Designing a minibinder against carbon monoxide dehydrogenase from Chloroflexota

Target sequence: MKFDGKVKINASRQVVWDFLTDPDLVSQCAPGVNTVEVVEPDKKFRTDVGIALGAVKVSFAMEVEWVELDSPNLAVMRARGNAPGSAAEVEANMDLQETDDGMTELNWRADVQIMGRIASLAMRLAPGVTKKLVGEFFDCVVARIEK

Starting binder sequence: GPLSLKEIKKLYKKAAKSGKKDDLMNLMKQLQDFAEENNIESDEIFDKLIEAAEKIYDLFEDGDDDDDDDDDLMEEISKLFNEIVELLEKAANQ

Modelled complex:
């Protein structure tokens, strides 16, 4: 499943970059995140994430790796997660561009694969769930950065 | 607060009679809330919840041609709910 979007943030690329690449800061905006453990700075962290798929709650133990960190322009990450009888794989990137008015335009893309017991349900519900989660995430990010 | 299993069984009987999607999905939520409140973690309960959710979505995905299939799907959903309640009762008494 492939997703993408754009967000405009009233801050410099470096401010946006520093927020989004800090697992402790960014996790405060990630819906359903319960824990964050930095395994290797700027390389790997672990997080437990609870996702609601309609009436069914699913908890993933996620491991996230930075594939590329080209500060303050491009970040690429891969994540792998496990839940009872299911697995998830995520490959995502963001690129940051400075706009003419001194703001940041963030372009993000994600490729999400869900395998196992929840795969059929996840694919059925993913457009709505993703729209809600991404919206809540970036609303929080914008609010935290622009305060 | 979370409903008791006795209350959940009453809610199921009403939902099965109404046949409404929202009623069946609310029942799913109440079963999960009960499990969470009682610290019950079970792969078997989770698998049955997923199966029930998929059958509920299948029940409401199609048109009139599926009336005979609808009765079969409701029977399967009913069986799954009863199995989940039995598992929750057993786990809550331990």
């Amino acid at each position: 499943m492939k997703f993408d979007g754009k967000v405009k943030i009233n801050a410099s690329r470096q401010v946006v970059w520093d927020f989004l690449t800090d697992p402790d800061l960014v996790s405060q905006c990630a819906p359903g995140v319960n824990t964050v453990e930095v395994v290797e700075p700027d390389k790997k962290f672990r997080t437990d994430v609870g996702i609601a798929l309609g009436a069914v709650k699913v908890s993933f133990a996620m491991e996230v790796e930075w594939v590329e960190l080209d500060s303050p322009n491009l970040a690429v990450m891969r994540a792998r997660g496990n839940a009872p009888g299911s697995a998830a794989e995520v490959e995502a990137n963001m690129d940051l561009q400075e706009t003419d008015d001194g703001m940041t335009e963030l372009n993000w893309r994600a490729d999400v694969q869900i395998m196992g017991r929840i795969a059929s349900l996840a694919m059925r519900l993913a457009p709505g769930v993703t729209k809600k989660l991404v919206g809540e995430f970036f609303d929080c990010v914008v609010a935290r950065i622009e305060k | 607060g979370p409903l008791s299993l006795k209350e959940i069984k009453k809610l199921y009987k009403k939902a099965a009679k109404s046949g409404k999607k929202d009623d069946l999905m609310n029942l799913m939520k109440q079963l999960q809330d009960f499990a969470e409140e009682n610290n019950i973690e079970s792969d078997e309960i989770f698998d049955k919840l997923i199966e029930a959710a998929e059958k509920i979505y299948d029940l409401f995905e199609d048109g009139d041609d599926d009336d005979d299939d609808d009765d079969d799907l409701m029977e399967e959903i009913s069986k799954l709910f009863n199995e989940i309640v039995e598992l929750l009762e057993k786990a809550a008494n331990q």

The structures and binding effects described here were computed by a model, not measured in experiments.

The first step paired two binder mutations, Q32->I and Y57->M, and the variant was predicted to bind more weakly than the starting design. Q32, in the binder's second helix, had rested against the target's V56 and K57 and hydrogen-bonded to the backbone of K57. Y57, in the third helix, had lain across L121, R124 and L125 on a target helix. The variant could not be placed reliably. Losing either the amide or the ring could have mattered, and both mutations were dropped.

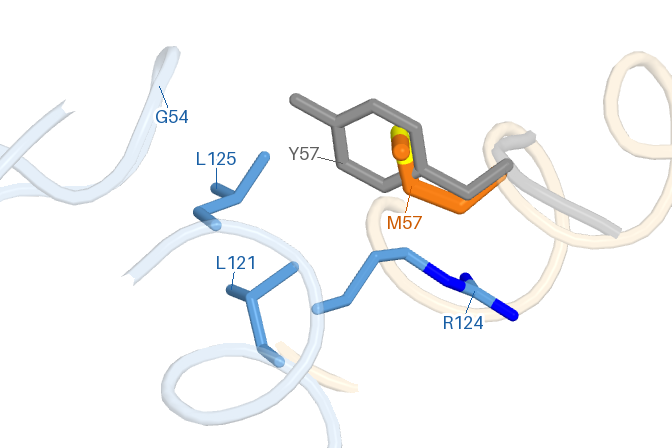
Y57->M, overlaid on the earlier design's pose near target L121, R124 and L125, with the old side chain gray, the new one orange and target residues blue. Here and below, any dashes link polar atoms that lie close in one sampled model; the text counts only contacts that most of the models share.

The next step tried Q32->M alone, and predicted binding was weaker. Methionine is about as long as glutamine but lacks its amide, and the model settled on no clear binding position. This suggested that the hydrogen bond to the target's K57 backbone mattered more than filling the space.

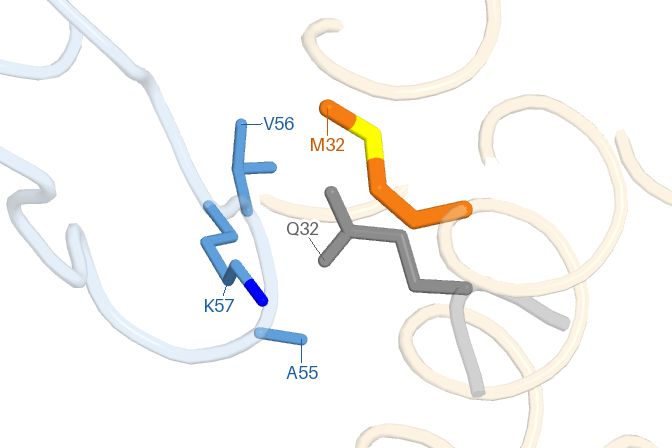
Q32->M beside target A55, V56 and K57.

With E36->M, one helical turn further along, the binder was also predicted to bind more weakly. E36 had formed a salt bridge with the target's K57, which a neutral methionine cannot do. The variant's placement was uncertain, but the lysine probably favored an acidic partner. The starting design stayed in place.

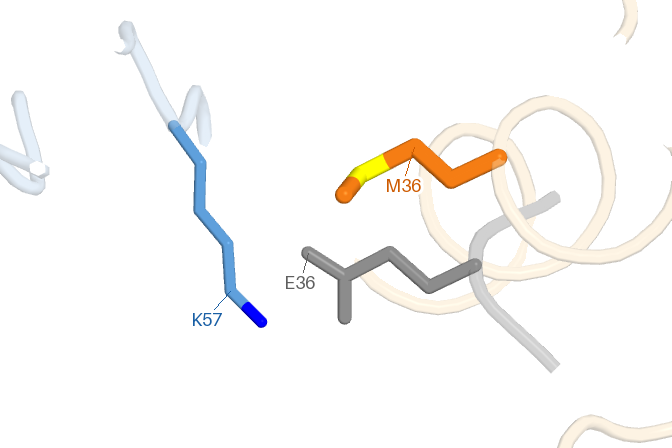
E36->M beside target K57.

M25->A, earlier in the same helix, gave a binder predicted to bind more tightly. The methionine had touched A55 in a target loop, whereas the alanine made no lasting contact. Meanwhile the binder's A53 came against the target's V56. Perhaps removing bulk let the helices settle better around the loop. This became the best design so far.

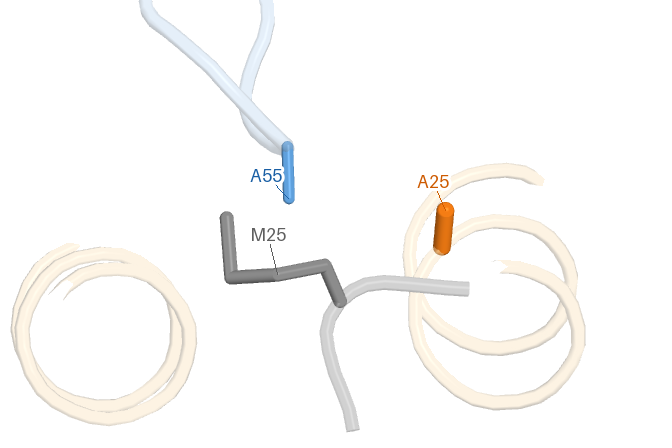
M25->A near target A55.

The following step, D71->K, left predicted binding about the same. Neither residue at this position in the binder's fourth helix engaged the target, which probably explained why reversing the charge mattered so little. The mutation was not kept.

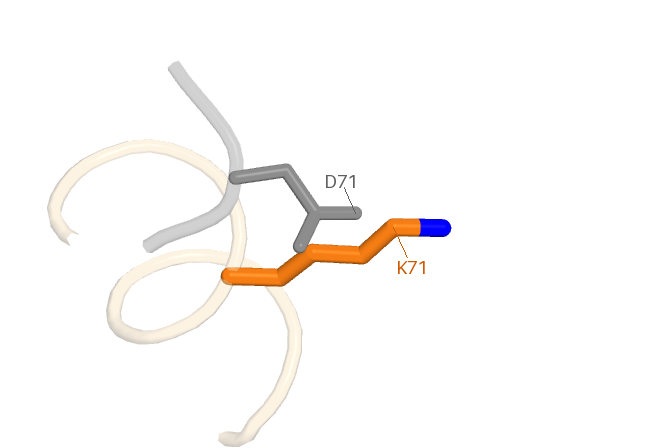
D71->K, with no target residue near enough to show.

After F46->K in the third helix, the binder was predicted to bind more weakly than the best design so far. The phenylalanine had sat among the target's V58, P84 and I118, a nonpolar patch where strand, loop and helix meet. With lysine there was no dependable model of the complex. A charge would be costly to bury in such a patch, so that was a likely cause, and F46 stayed.

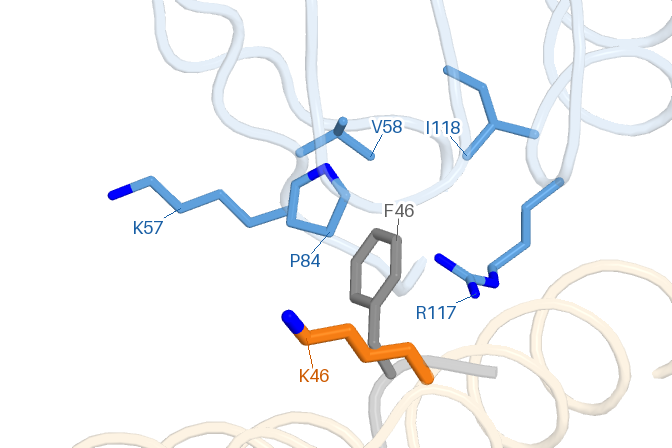
F46->K among target K57, V58, P84, R117 and I118.

Q32->I came next, this time alone, and was predicted to bind far more weakly. In the best design so far, Q32 hydrogen-bonded to the target backbone at A55 and K57 while leaning on V56. Isoleucine's branched hydrocarbon offers nothing to those polar backbone groups, which may be why the variant found no convincing position.

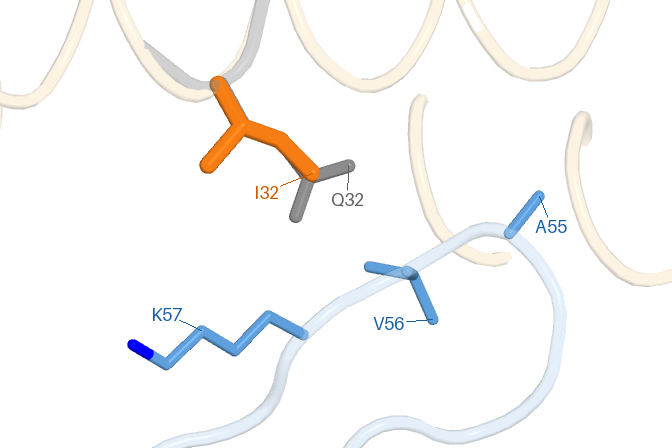
Q32->I, overlaid on the earlier design's pose beside target A55, V56 and K57.

For F60->Y, in the third helix, the binding prediction was essentially unchanged. The phenylalanine had no persistent contact with the target, and tyrosine's extra hydroxyl found none either. Phenylalanine was retained.

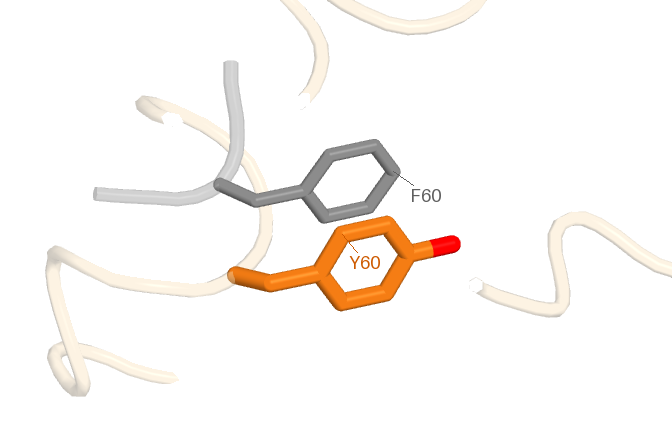
F60->Y, with no target residue within drawing range.

Another step made Q32->N, and predicted binding fell sharply. Asparagine keeps the amide that glutamine had presented to the target's A55 and K57 backbone, but is one carbon shorter. The model could not place this variant with confidence. The right chemical group, it seemed, also needed the right reach.

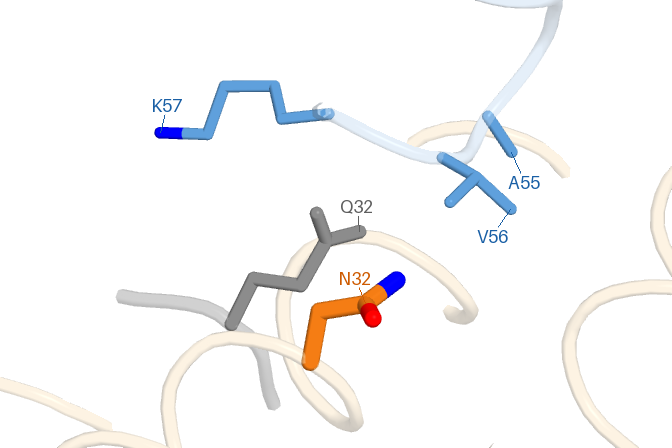
Q32->N next to target A55, V56 and K57.

Q32->M was then tried with A25 present, and was predicted to bind far more weakly than the best design so far. Once more the binding position was unresolved. Methionine had the length without the amide, and asparagine the amide without the length, so the target's backbone appeared to require both. Q32 remained.

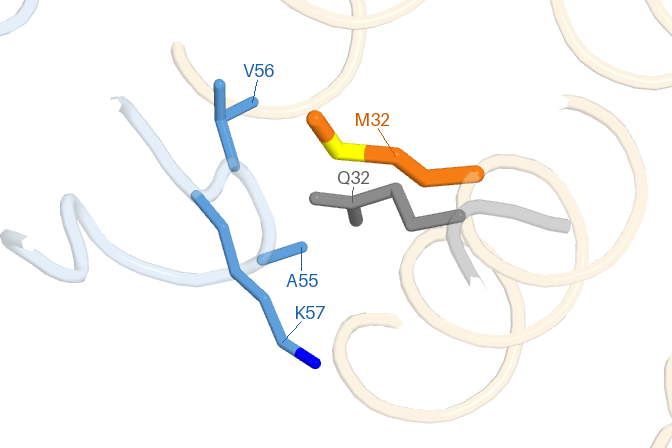
Q32->M next to target A55, V56 and K57.

K14->Q and A53->S were introduced together, and the resulting binder was predicted to bind more tightly. Position 14, in the first helix, had no regular contact with the target before or after. At position 53, in the third helix, alanine had simply touched the target's V56. Serine hydrogen-bonded to the target backbone at L53, A55 and V56, and nestled against A55 and L121.

The neighbors shifted too. The binder's A25 now met the target's A55, and its K29 met A55 and K57. Q32 lost its bond to A55 and its contact with V56, while F46 left P84. A small hydroxyl satisfying exposed backbone was a plausible source of the gain, though this step could not separate the mutations. Both entered the best design so far.

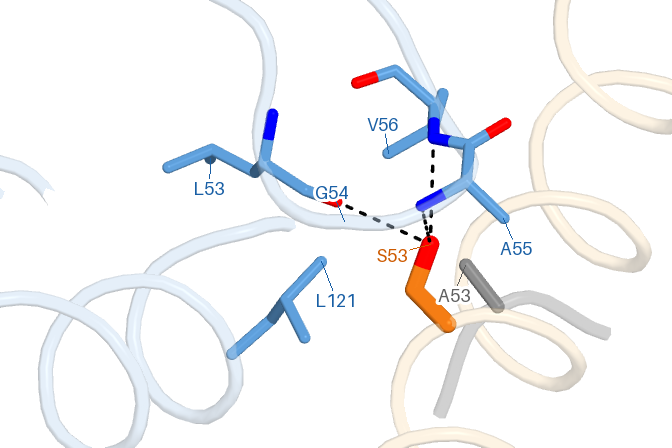
A53->S among target L53, G54, A55, V56 and L121.

Reversing a charge in the second helix with K29->E gave a binder predicted to bind much more weakly. The lysine had lain along the target's A55 and K57, and glutamate kept only the K57 contact. The binder's D43 also lost a hydrogen bond involving backbone with the target's R117. An acid near K57 might have looked attractive, but no salt bridge appeared. The lysine's long hydrocarbon stem may have been what counted, although the contacts did not fully explain so large a drop. K29 was kept.

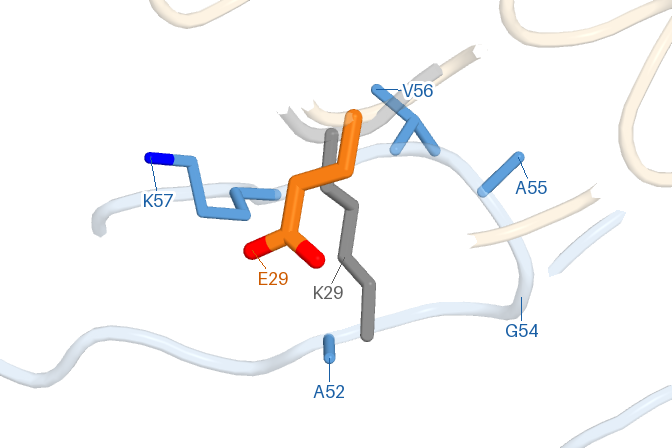
K29->E near target G54, A55, V56 and K57.

Next door, M28->F led to tighter predicted binding. Both side chains touched the target's A55, so a new partner did not account for the gain. A rigid ring might have fitted the loop more snugly or steadied the binder's helices. F28 joined the best design so far.

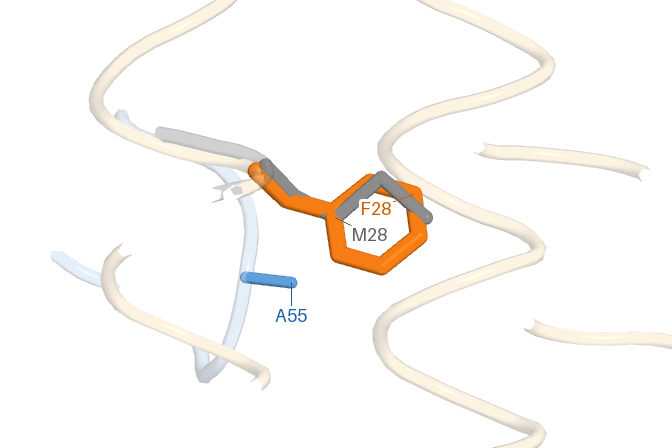
M28->F beside target A55.

A step combining S53->I and Y57->N was predicted to bind far more weakly. Isoleucine touched the target's V56 and L121 but gave up serine's backbone hydrogen bonds. Asparagine still reached R124 but lost the tyrosine's contact with L125. The binder's A25 and F28 came away from the target's A55, and K29 from K57. Fresh contacts, from the binder's F46 to P84 and from its D47 and E54 to R117, evidently did not compensate. Either mutation could have been responsible, and neither was carried forward.

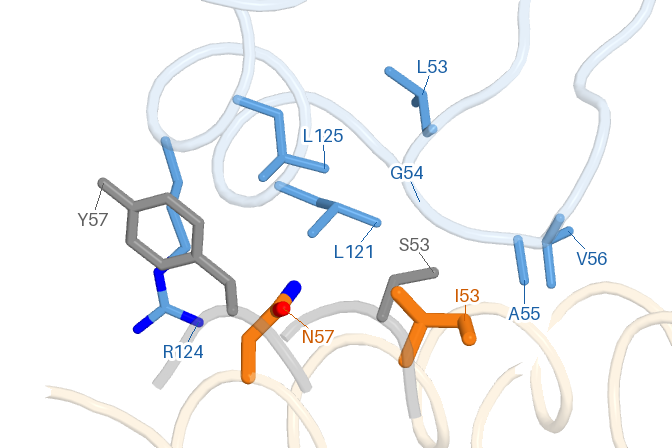
S53->I and Y57->N with target L53, A55, V56, L121, R124 and L125.

A25->M and S53->A restored two starting residues, and predicted binding was much weaker than for the best design so far. Methionine reached the target's G54 as well as A55, and the binder's F46 regained P84, but F28 lost its hold on A55. Alanine at 53 touched the target's A55, V56 and L121 without serine's hydrogen bonds. The result fitted both crowding at 25 and a useful hydroxyl at 53, without showing which weighed more. Both reversions were discarded.

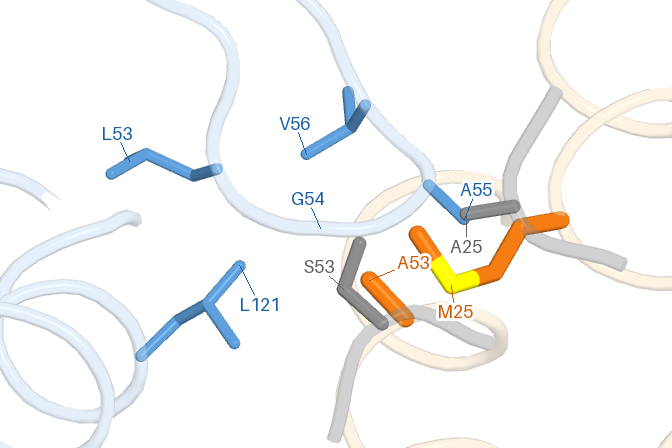
S53->A and A25->M near target L53, G54, A55, V56 and L121.

The best design overall carried K14->Q, M25->A, M28->F and A53->S. It was predicted to bind far more tightly than the starting design, with a confidently modelled interface.

Final binder sequence: GPLSLKEIKKLYKQAAKSGKKDDLANLFKQLQDFAEENNIESDEIFDKLIEASEKIYDLFEDGDDDDDDDDDLMEEISKLFNEIVELLEKAANQ

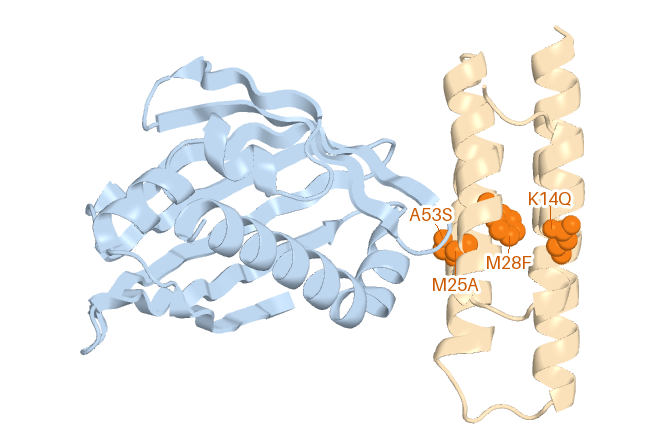
The whole final complex, with the target pale blue, the binder pale orange and the side chains changed from the start as orange spheres.

So what did this target want? Along its exposed backbone from L53 to K57, the predictions favored well-placed polar groups on the binder: glutamine at 32 and, on evidence from paired mutations, serine at 53. Around the target's A55 they favored a small residue at binder position 25, an aromatic ring at 28 and lysine at 29.

The binder's third helix supplied most of the nonpolar surface. F46 covered the target's V56, V58 and I118, with L49 against V56, I50 against I118 and L121, and Y57 against R124 and L125. Acidic binder residues met the target's positive charges: D33 and E36 at K57, D43 and D47 at R117, and D58 at R124. Of those acids only E36 was tested, and Y57 was never changed alone.

The predictions argued against shortening Q32 or making it nonpolar, putting lysine at 46, removing the acid at 36, adding one at 29, or restoring bulk at 25. The mutations at 60 and 71, which did not engage the target, made little predicted difference.